Biochemist: The target is an acylphosphatase from Lachnospiraceae, and the binder is an antibody Fv, numbered sequentially along each chain.

Target sequence: MTIRRYYKVYGEVQAVGFRHFSKVVADEYHLTGYVRNEYDGSVTIEVQGEEDIVRNFLEEVEKVSYHIEISRFSWENLAICSQETSFSIL

Starting design: VH: EVQLVESGPSLVKPSQTLSLTCSVTGDSITRDVGNWIRKFPGNKLEFMGYIDNSGRTLYKPSLKSRISITRDTSKNQYFLQLNSVTAEDTATYYCARADPSNIDLLNVPAYWGQGTSVTVSS VL: DIQMTQTTSSLSASLGDGITISCRASQDILIFLNWYQQKPDGTVKLLIYYASKLESGVPSRFSGSGSGTDYSLTISNLEQEDIATYFCQQFYNKIQTFGGGTKLEIK

The predicted pose of the binder on its target:
């Protein structure tokens, strides 16, 4: 089952490769969406694909990221975007 | 050209502490991740631990009780301390650099020193 | 610990041949795999990172492939300078582990 999920991620998450590792993980699992740094130091992710993978996405990215430290995050399920074909770093 | 050179004693007695230095030239270590890796007789490689660009360390769990990795950015050096050594710690010790500023090589120990051979023997 | 297995401990081949060295992980490592060359003098050089990306300055006769648990290093048109031991290494979880190495000799 395909779902789309919004994540907002706080902590030591910018300038530590988080967007790079998000892209690598997303591409390997054939997920679509984007990752973006925000001016407040947080990171926004929208990720779409197989439900179990999307639900575990942050955990997978954190596993491969040496230098990040997620202090907290929030999430929300969104409507899917059927025209999306890639995962982009914004 | 960035070079890493390991130095320290070639012979250490059992129960003593092994102390090694990795001297880096050609670039500052301030932004780097410094890794220590050793090669046993029989050519087995073992990751020992790292110290990252913020000074945080991660150690292989089996070594955690007796290992310490530090750095001195003013001297451009990394240090390894391994306490309570036994003959099983006989190995060639390498330092290796992961440069976080190169996104393609992030978390990759890409540049290695020449290695220094250490024997633990009575 | 993620175990990395190189079942072939040594290979012998002729100049100009192609060879493939295999590496298997005990679990999925999502292409977080590197290949290193250790020359007889002990120097270590990164060849391939992220399973298939060629490091700067490494000849194009070296290539890497694989995903999940199964990975390969291929060397085409073998040259004398390729005499070395080749190690795979995973960096999927922060505790890196290495394969046992494959020693290449050229006849």
């Amino acid at each position: 089952m395909t779902i789309r999920r919004y994540y907002k991620v706080y902590g030591e998450v910018q300038a530590v490769g988080f967007r790079h590792f998000s892209k690598v993980v997303a591409d390997e699992y054939h997920l679509t969406g984007y990752v973006r740094n925000e001016y407040d130091g947080s990171v926004t992710i929208e990720v779409q694909g197989e439900e179990d993978i999307v639900r575990n996405f942050l955990e997978e990215v954190e596993k491969v990221s040496y230098h990040i430290e997620i202090s907290r995050f929030s999430w929300e399920n969104l409507a899917i975007c059927s025209q999306e074909t890639s995962f982009s770093i914004l | 050209e960035v070079q890493l050179v390991e130095s320290g004693p070639s012979l250490v007695k059992p129960s003593q502490t092994l102390s090694l230095t990795c001297s880096v030239t050609g670039d500052s270590i301030t932004r780097d991740v410094g890794n220590w890796i050793r090669k046993f007789p029989g050519n087995k490689l073992e990751f020992m631990g790292y110290i990252d660009n913020s000074g945080r360390t991660l150690y292989k769990p089996s070594l955690k009780s007796r290992i310490s990795i530090t750095r001195d950015t003013s001297k451009n050096q990394y240090f390894l301390q391994l306490n309570s050594v036994t003959a099983e710690d006989t190995a060639t010790y390498y330092c290796a650099r992961a440069d976080p500023s190169n996104i393609d090589l992030l978390n990759v120990p890409a540049y290695w020193g020449q290695g220094t051979s250490v024997t633990v023997s009575s | 610990d993620i175990q990395m297995t190189q079942t072939t401990s040594s290979l012998s081949a002729s100049l100009g041949d192609g060879i493939t060295i295999s590496c298997r992980a005990s679990q999925d490592i999502l292409i977080f795999l590197n290949w290193y060359q250790q020359k007889p003098d002990g120097t270590v050089k990164l060849l391939i990172y992220y399973a298939s990306k060629l490091e700067s300055g490494v000849p194009s006769r070296f290539s890497g492939s694989g995903s999940g648990t199964d990975y390969s290093l291929t060397i085409s048109n073998l040259e004398q300078e390729d005499i070395a031991t080749y190690f795979c290494q995973q960096f999927y979880n922060k505790i890196q582990t290495f394969g046992g190495g494959t020693k290449l000799e050229i006849k």

Where is the site?

Structural biologist: It spans the target's helical stretches H20–Y29 and E60–V64, loop residues including S65–H67, and strand residues E12 and E69. Every structure and binding outcome here is computed rather than measured.

Biochemist: The first round is light-chain I31Y, in CDR-L1, where isoleucine rests against target E28. Characterise the predicted outcome.

Structural biologist: Greatly impaired binding, with no reliable pose. An aromatic ring may be too bulky here.

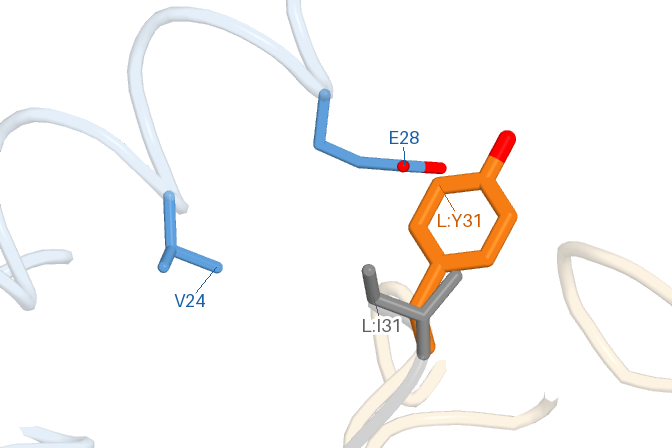
Light-chain I31Y overlaid on the earlier pose near target V24 and E28, with the old side chain gray, the new one orange and target residues blue. Throughout, dashed lines are the polar contacts of just the one model drawn; a bond that most other predictions lack is treated as absent in the text.

Biochemist: Heavy-chain D52, in CDR-H2, touches and hydrogen-bonds to target H67. Assume D52Y is introduced. Is binding predicted to drop?

Structural biologist: Yes, and the placement becomes uncertain. Tyrosine probably cannot reproduce the short carboxylate's bond to histidine.

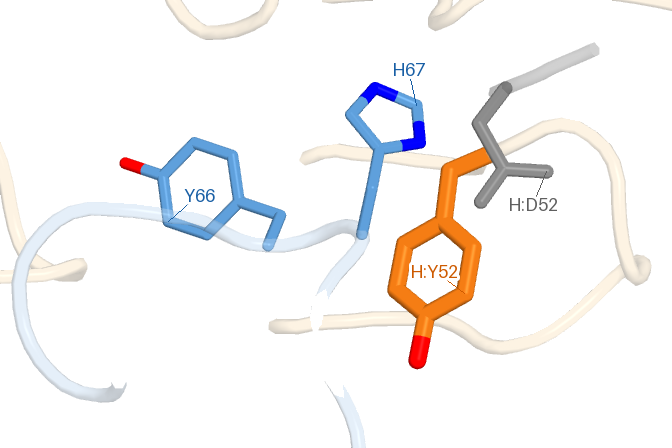
Heavy-chain D52Y with target Y66 and H67.

Biochemist: Heavy-chain N107, in CDR-H3, contacts target F21 and Y66 and hydrogen-bonds to the V64 backbone. Is N107L tolerated?

Structural biologist: No, predicted affinity falls sharply, and no convincing pose emerges. Leucine is similar in size but lacks the amide, suggesting that hydrogen bonding matters here.

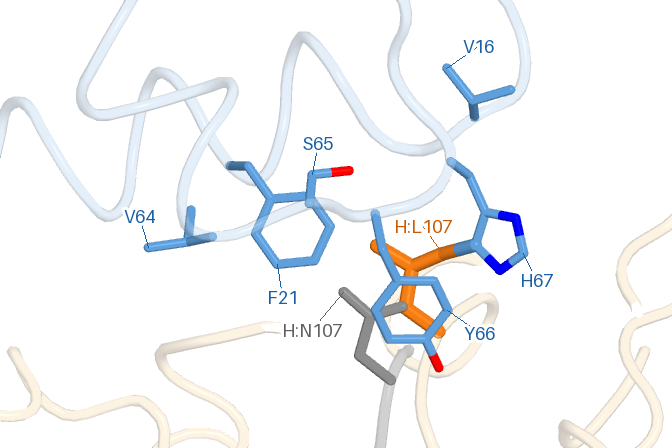
Heavy-chain N107L among target V16, F21 and V64–H67.

Biochemist: Light-chain Y50, in CDR-L2, hydrogen-bonds to target H20 and lies against V24. In which direction does Y50F push binding?

Structural biologist: Far downward in the prediction, without a dependable pose. Perhaps the ring is a poor fit once it has no hydroxyl to anchor it.

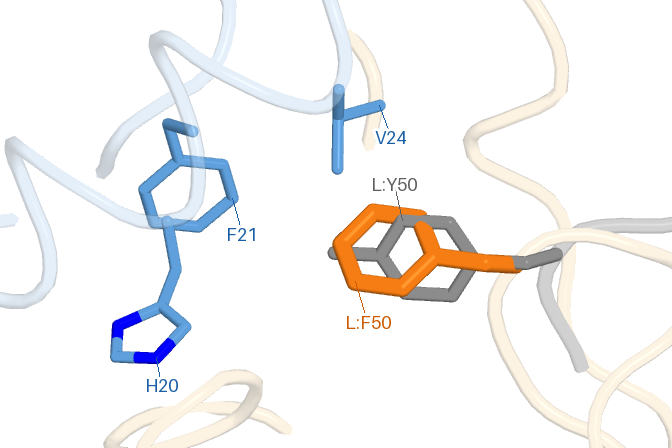
Light-chain Y50F with target H20, F21 and V24.

Biochemist: Light-chain Q96, in CDR-L3, hydrogen-bonds to target Y66. Does Q96I bind more tightly or loosely than the best design so far?

Structural biologist: Much more loosely, as modelled, and the pose is unresolved. Isoleucine would leave that tyrosine without a polar partner, a plausible cause.

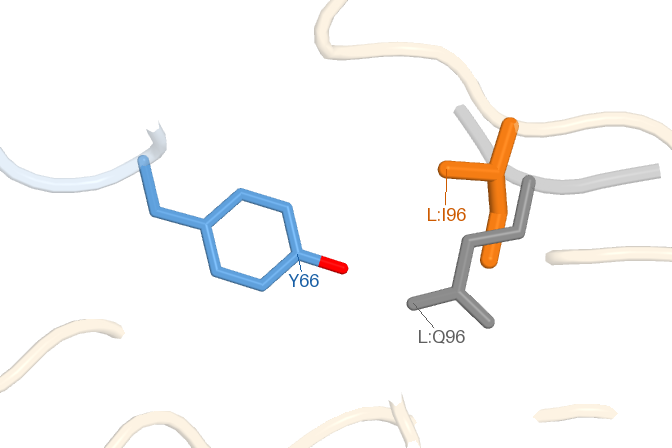
Light-chain Q96I with target Y66.

Biochemist: Heavy-chain Y50, in CDR-H2, also meets target Y66. True or false: Y50V binds less tightly.

Structural biologist: False; it is predicted to bind more tightly and becomes the best design so far. Valine still touches Y66. Heavy-chain D104, the L106 backbone and N107 gain hydrogen bonds to target H20, H67 and S65 respectively. Heavy-chain N107 gives up its V64 bond, and both it and light-chain F32 leave target F21. The smaller residue may let the interface resettle.

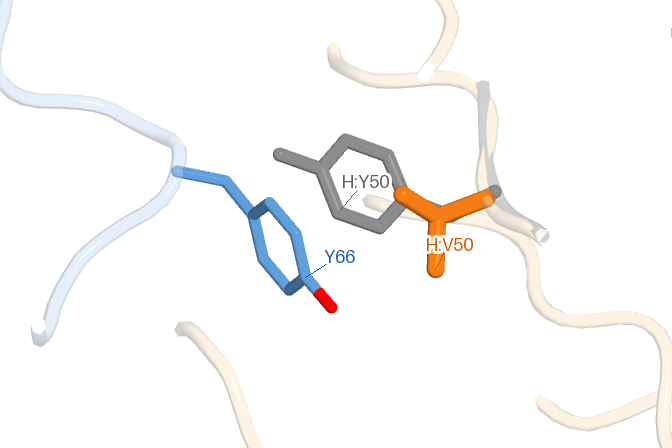
Heavy-chain Y50V beside target Y66, with the old binder overlaid on the new pose.

Biochemist: With that valine kept, heavy-chain N107 touches and hydrogen-bonds to target S65 and Y66, the latter through its backbone. What is the outcome of N107S?

Structural biologist: Impaired binding is predicted. Serine retains both bonds but loses the packing against S65, while light-chain F32 gains target V25. Asparagine seems to supply useful reach as well as polarity.

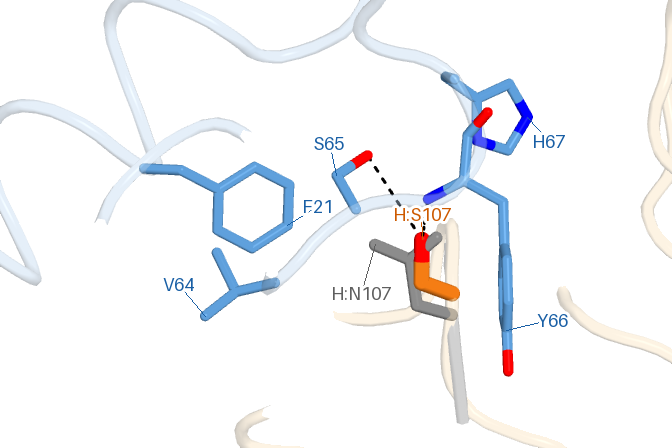
Heavy-chain N107S among target F21 and V64–H67.

Biochemist: Light-chain K94, in CDR-L3, lies along target K63, S65 and Y66, bonding to Y66 and the E62 and S65 backbones. Would K94S lower binding?

Structural biologist: Yes, a steep drop is predicted. Serine holds only Y66, and despite new contacts elsewhere, heavy-chain L106 and N107 each lose a hydrogen bond. Lysine's length probably lets it bridge this stretch of backbone.

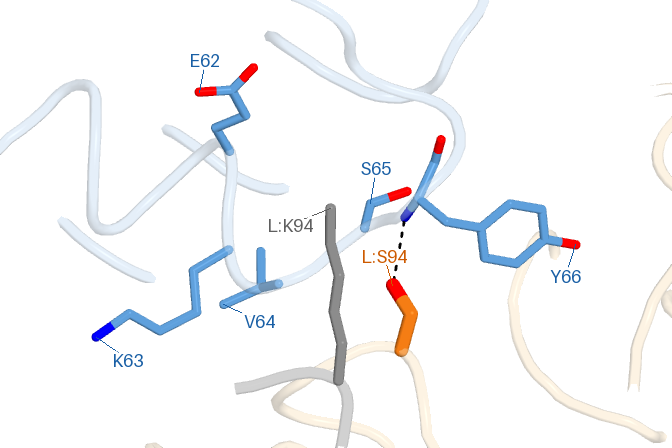
Light-chain K94S with target E62–Y66.

Biochemist: Heavy-chain V33, in CDR-H1, sits against target Y66 and H67. Does V33M preserve affinity?

Structural biologist: No, computed affinity declines. Methionine touches the same pair, but contacts shift elsewhere, with heavy-chain N107 trading the target's Y66 backbone for that of V64. The longer side chain may nudge the interface out of register.

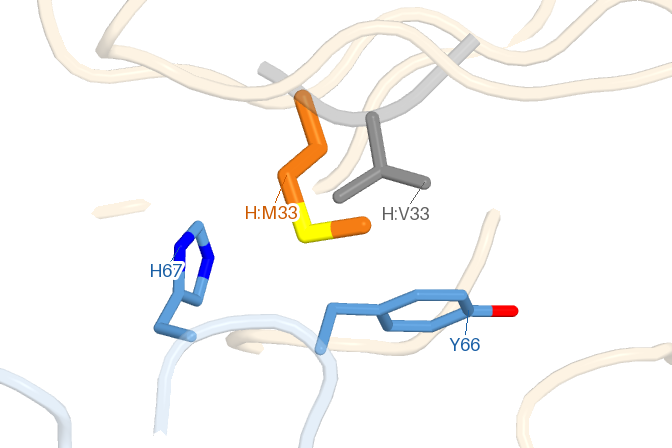
Heavy-chain V33M with target Y66 and H67.

Biochemist: Light-chain I31 still rests on target E28. Which way does I31F move binding?

Structural biologist: Sharply downward, by prediction. Phenylalanine also touches E28, so the contacts don't explain it. Together with tyrosine, it suggests that rings suit this position poorly.

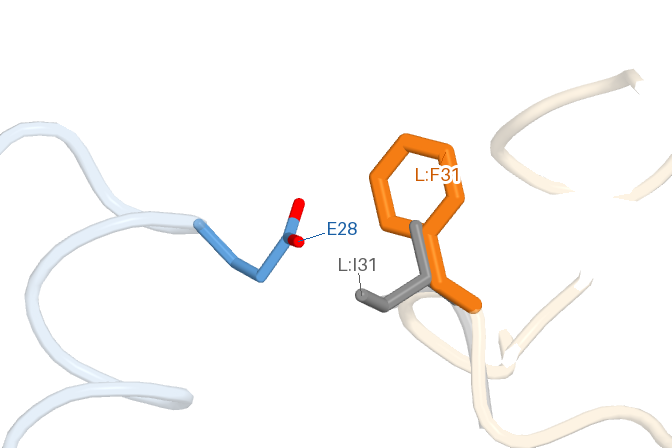
Light-chain I31F with target E28.

Biochemist: Its neighbour, light-chain F32, covers target V24 and V64. Is F32E tighter or looser?

Structural biologist: Far looser in the model, with no trustworthy pose. Burying a charge against two valines is likely to be costly.

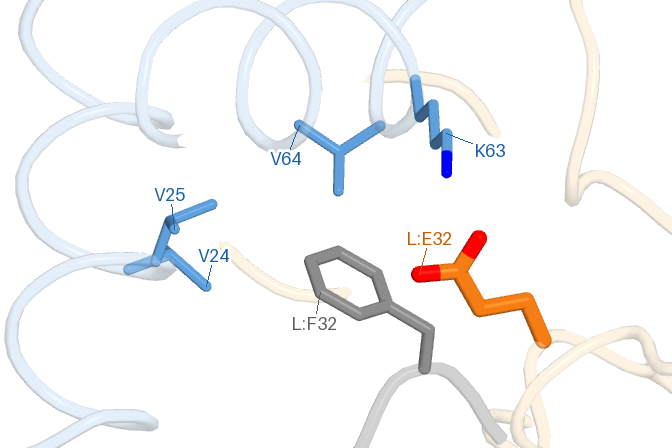
Light-chain F32E with target V24, V25, K63 and V64.

Biochemist: True or false: light-chain F32Q, facing those same valines, weakens binding.

Structural biologist: True, predicted binding is much weaker. Glutamine keeps V64 but loses V24, and new contacts elsewhere don't compensate. Even uncharged, a polar group appears ill suited to this hydrophobic patch.

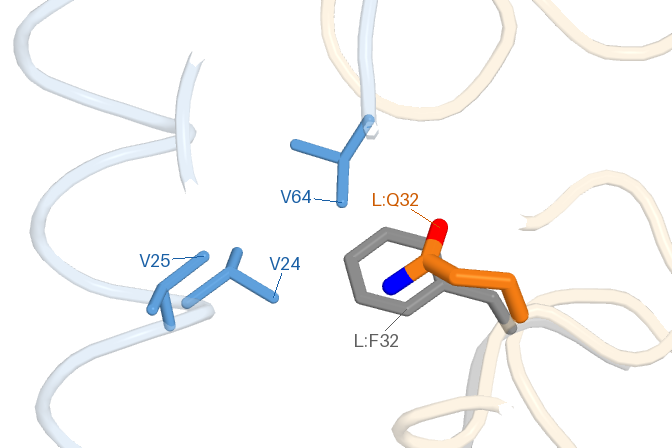
Light-chain F32Q with target V24, V25 and V64.

Biochemist: In the current pose, light-chain Y50 only grazes target F21. Characterise Y50M.

Structural biologist: Improved predicted binding, so it is carried forward. Methionine contacts target V24, as light-chain I31 now does, and light-chain F32 adds target F21 and V25. A flexible hydrophobic side chain apparently fits better than either ring.

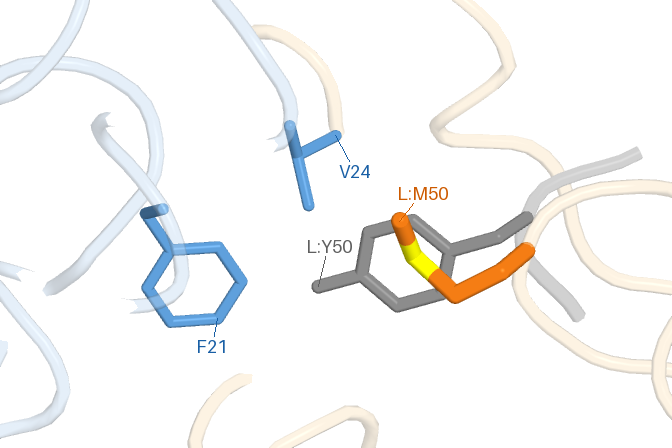
Light-chain Y50M with target F21 and V24.

Biochemist: Light-chain Y92, in CDR-L3, hydrogen-bonds to target Y29, E60 and K63 and leans on K63. With Y92R, is binding expected to drop?

Structural biologist: No, it is expected to rise, giving a new best design so far. Arginine forms a salt bridge with E60 and bonds to its backbone, which probably outweighs the like charge of K63, still alongside. Light-chain F91 gains target V64 and light-chain K94 gains a backbone bond to target K63, though heavy-chain N53 and L106 stop packing against target H67.

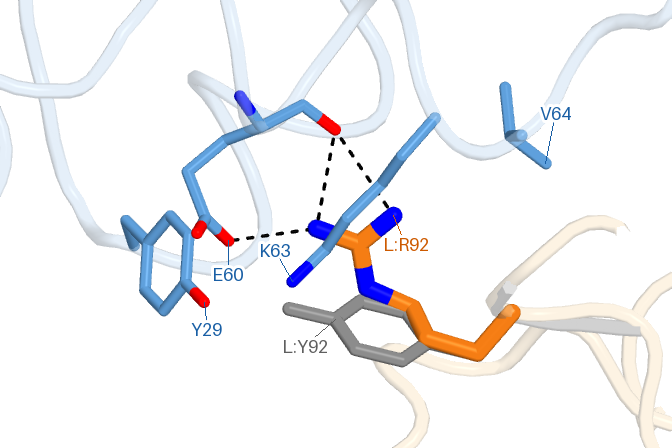
Light-chain Y92R with target Y29, E60, K63 and V64.

Biochemist: Light-chain F32 now spans target F21, V24, V25 and V64. Is F32Y tolerated without loss?

Structural biologist: No, some predicted affinity is lost. Tyrosine keeps all but V25. Light-chain R92 gains a bond to target Y29 but loses the E60 backbone and K63 packing, and heavy-chain N107 loses its bond to target S65. Even one hydroxyl seems to disturb this patch.

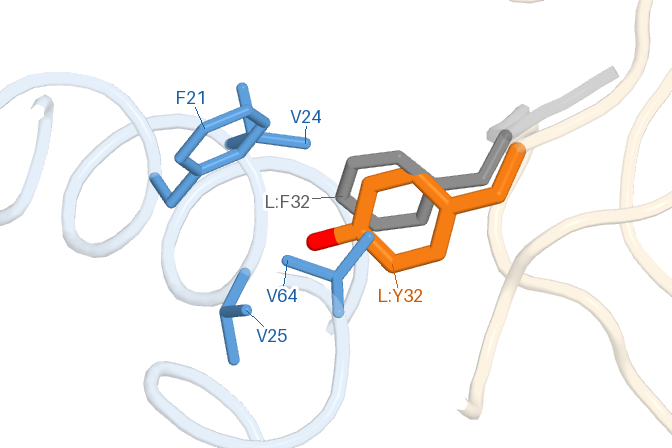
Light-chain F32Y with target F21, V24, V25 and V64.

Biochemist: Heavy-chain R56, in CDR-H2, forms salt bridges with target E12 and E69. Where does R56G push binding?

Structural biologist: Nowhere much; the prediction stays about level, and arginine is retained. Glycine makes no lasting target contact, so those bridges may add little, perhaps because water competes for the charges.

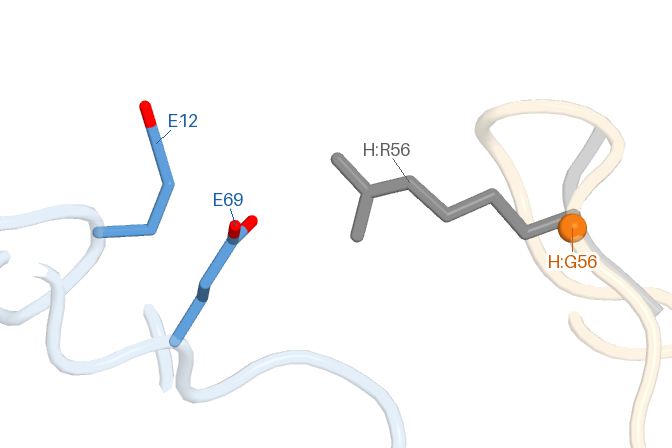
Heavy-chain R56G with target E12 and E69.

Biochemist: Which design is best overall?

Structural biologist: The one combining heavy-chain Y50V with light-chain Y50M+Y92R. It has a confidently modelled interface and is predicted to bind far better than the start.

Final design: VH: EVQLVESGPSLVKPSQTLSLTCSVTGDSITRDVGNWIRKFPGNKLEFMGVIDNSGRTLYKPSLKSRISITRDTSKNQYFLQLNSVTAEDTATYYCARADPSNIDLLNVPAYWGQGTSVTVSS VL: DIQMTQTTSSLSASLGDGITISCRASQDILIFLNWYQQKPDGTVKLLIYMASKLESGVPSRFSGSGSGTDYSLTISNLEQEDIATYFCQQFRNKIQTFGGGTKLEIK

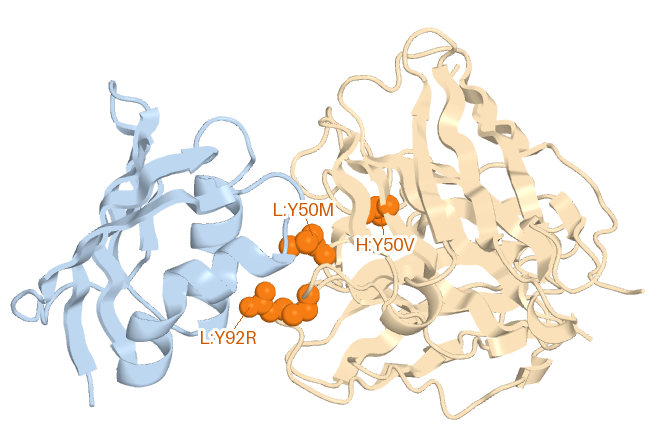
The final complex, with the target pale blue, the binder pale orange and side chains that differ from the start as orange spheres.

Biochemist: What does this target want from a binder?

Structural biologist: Against the target's F21, V24, V25 and V64, the predictions favor phenylalanine at light-chain 32, supported by isoleucine at 31 and methionine at 50. Around target Y66 and H67, they favor compact valines at heavy-chain 33 and 50, with hydrogen bonding from heavy-chain N107 and light-chain K94 and Q96. Heavy-chain D52 is also preferred to tyrosine. Target E60 suits arginine at light-chain 92, whereas the salt bridges from heavy-chain R56 look dispensable.

The predictions argue against rings at light-chain 31 or either position 50, polar groups at light-chain 32, and shortening the hydrogen-bonding side chains or making them hydrophobic.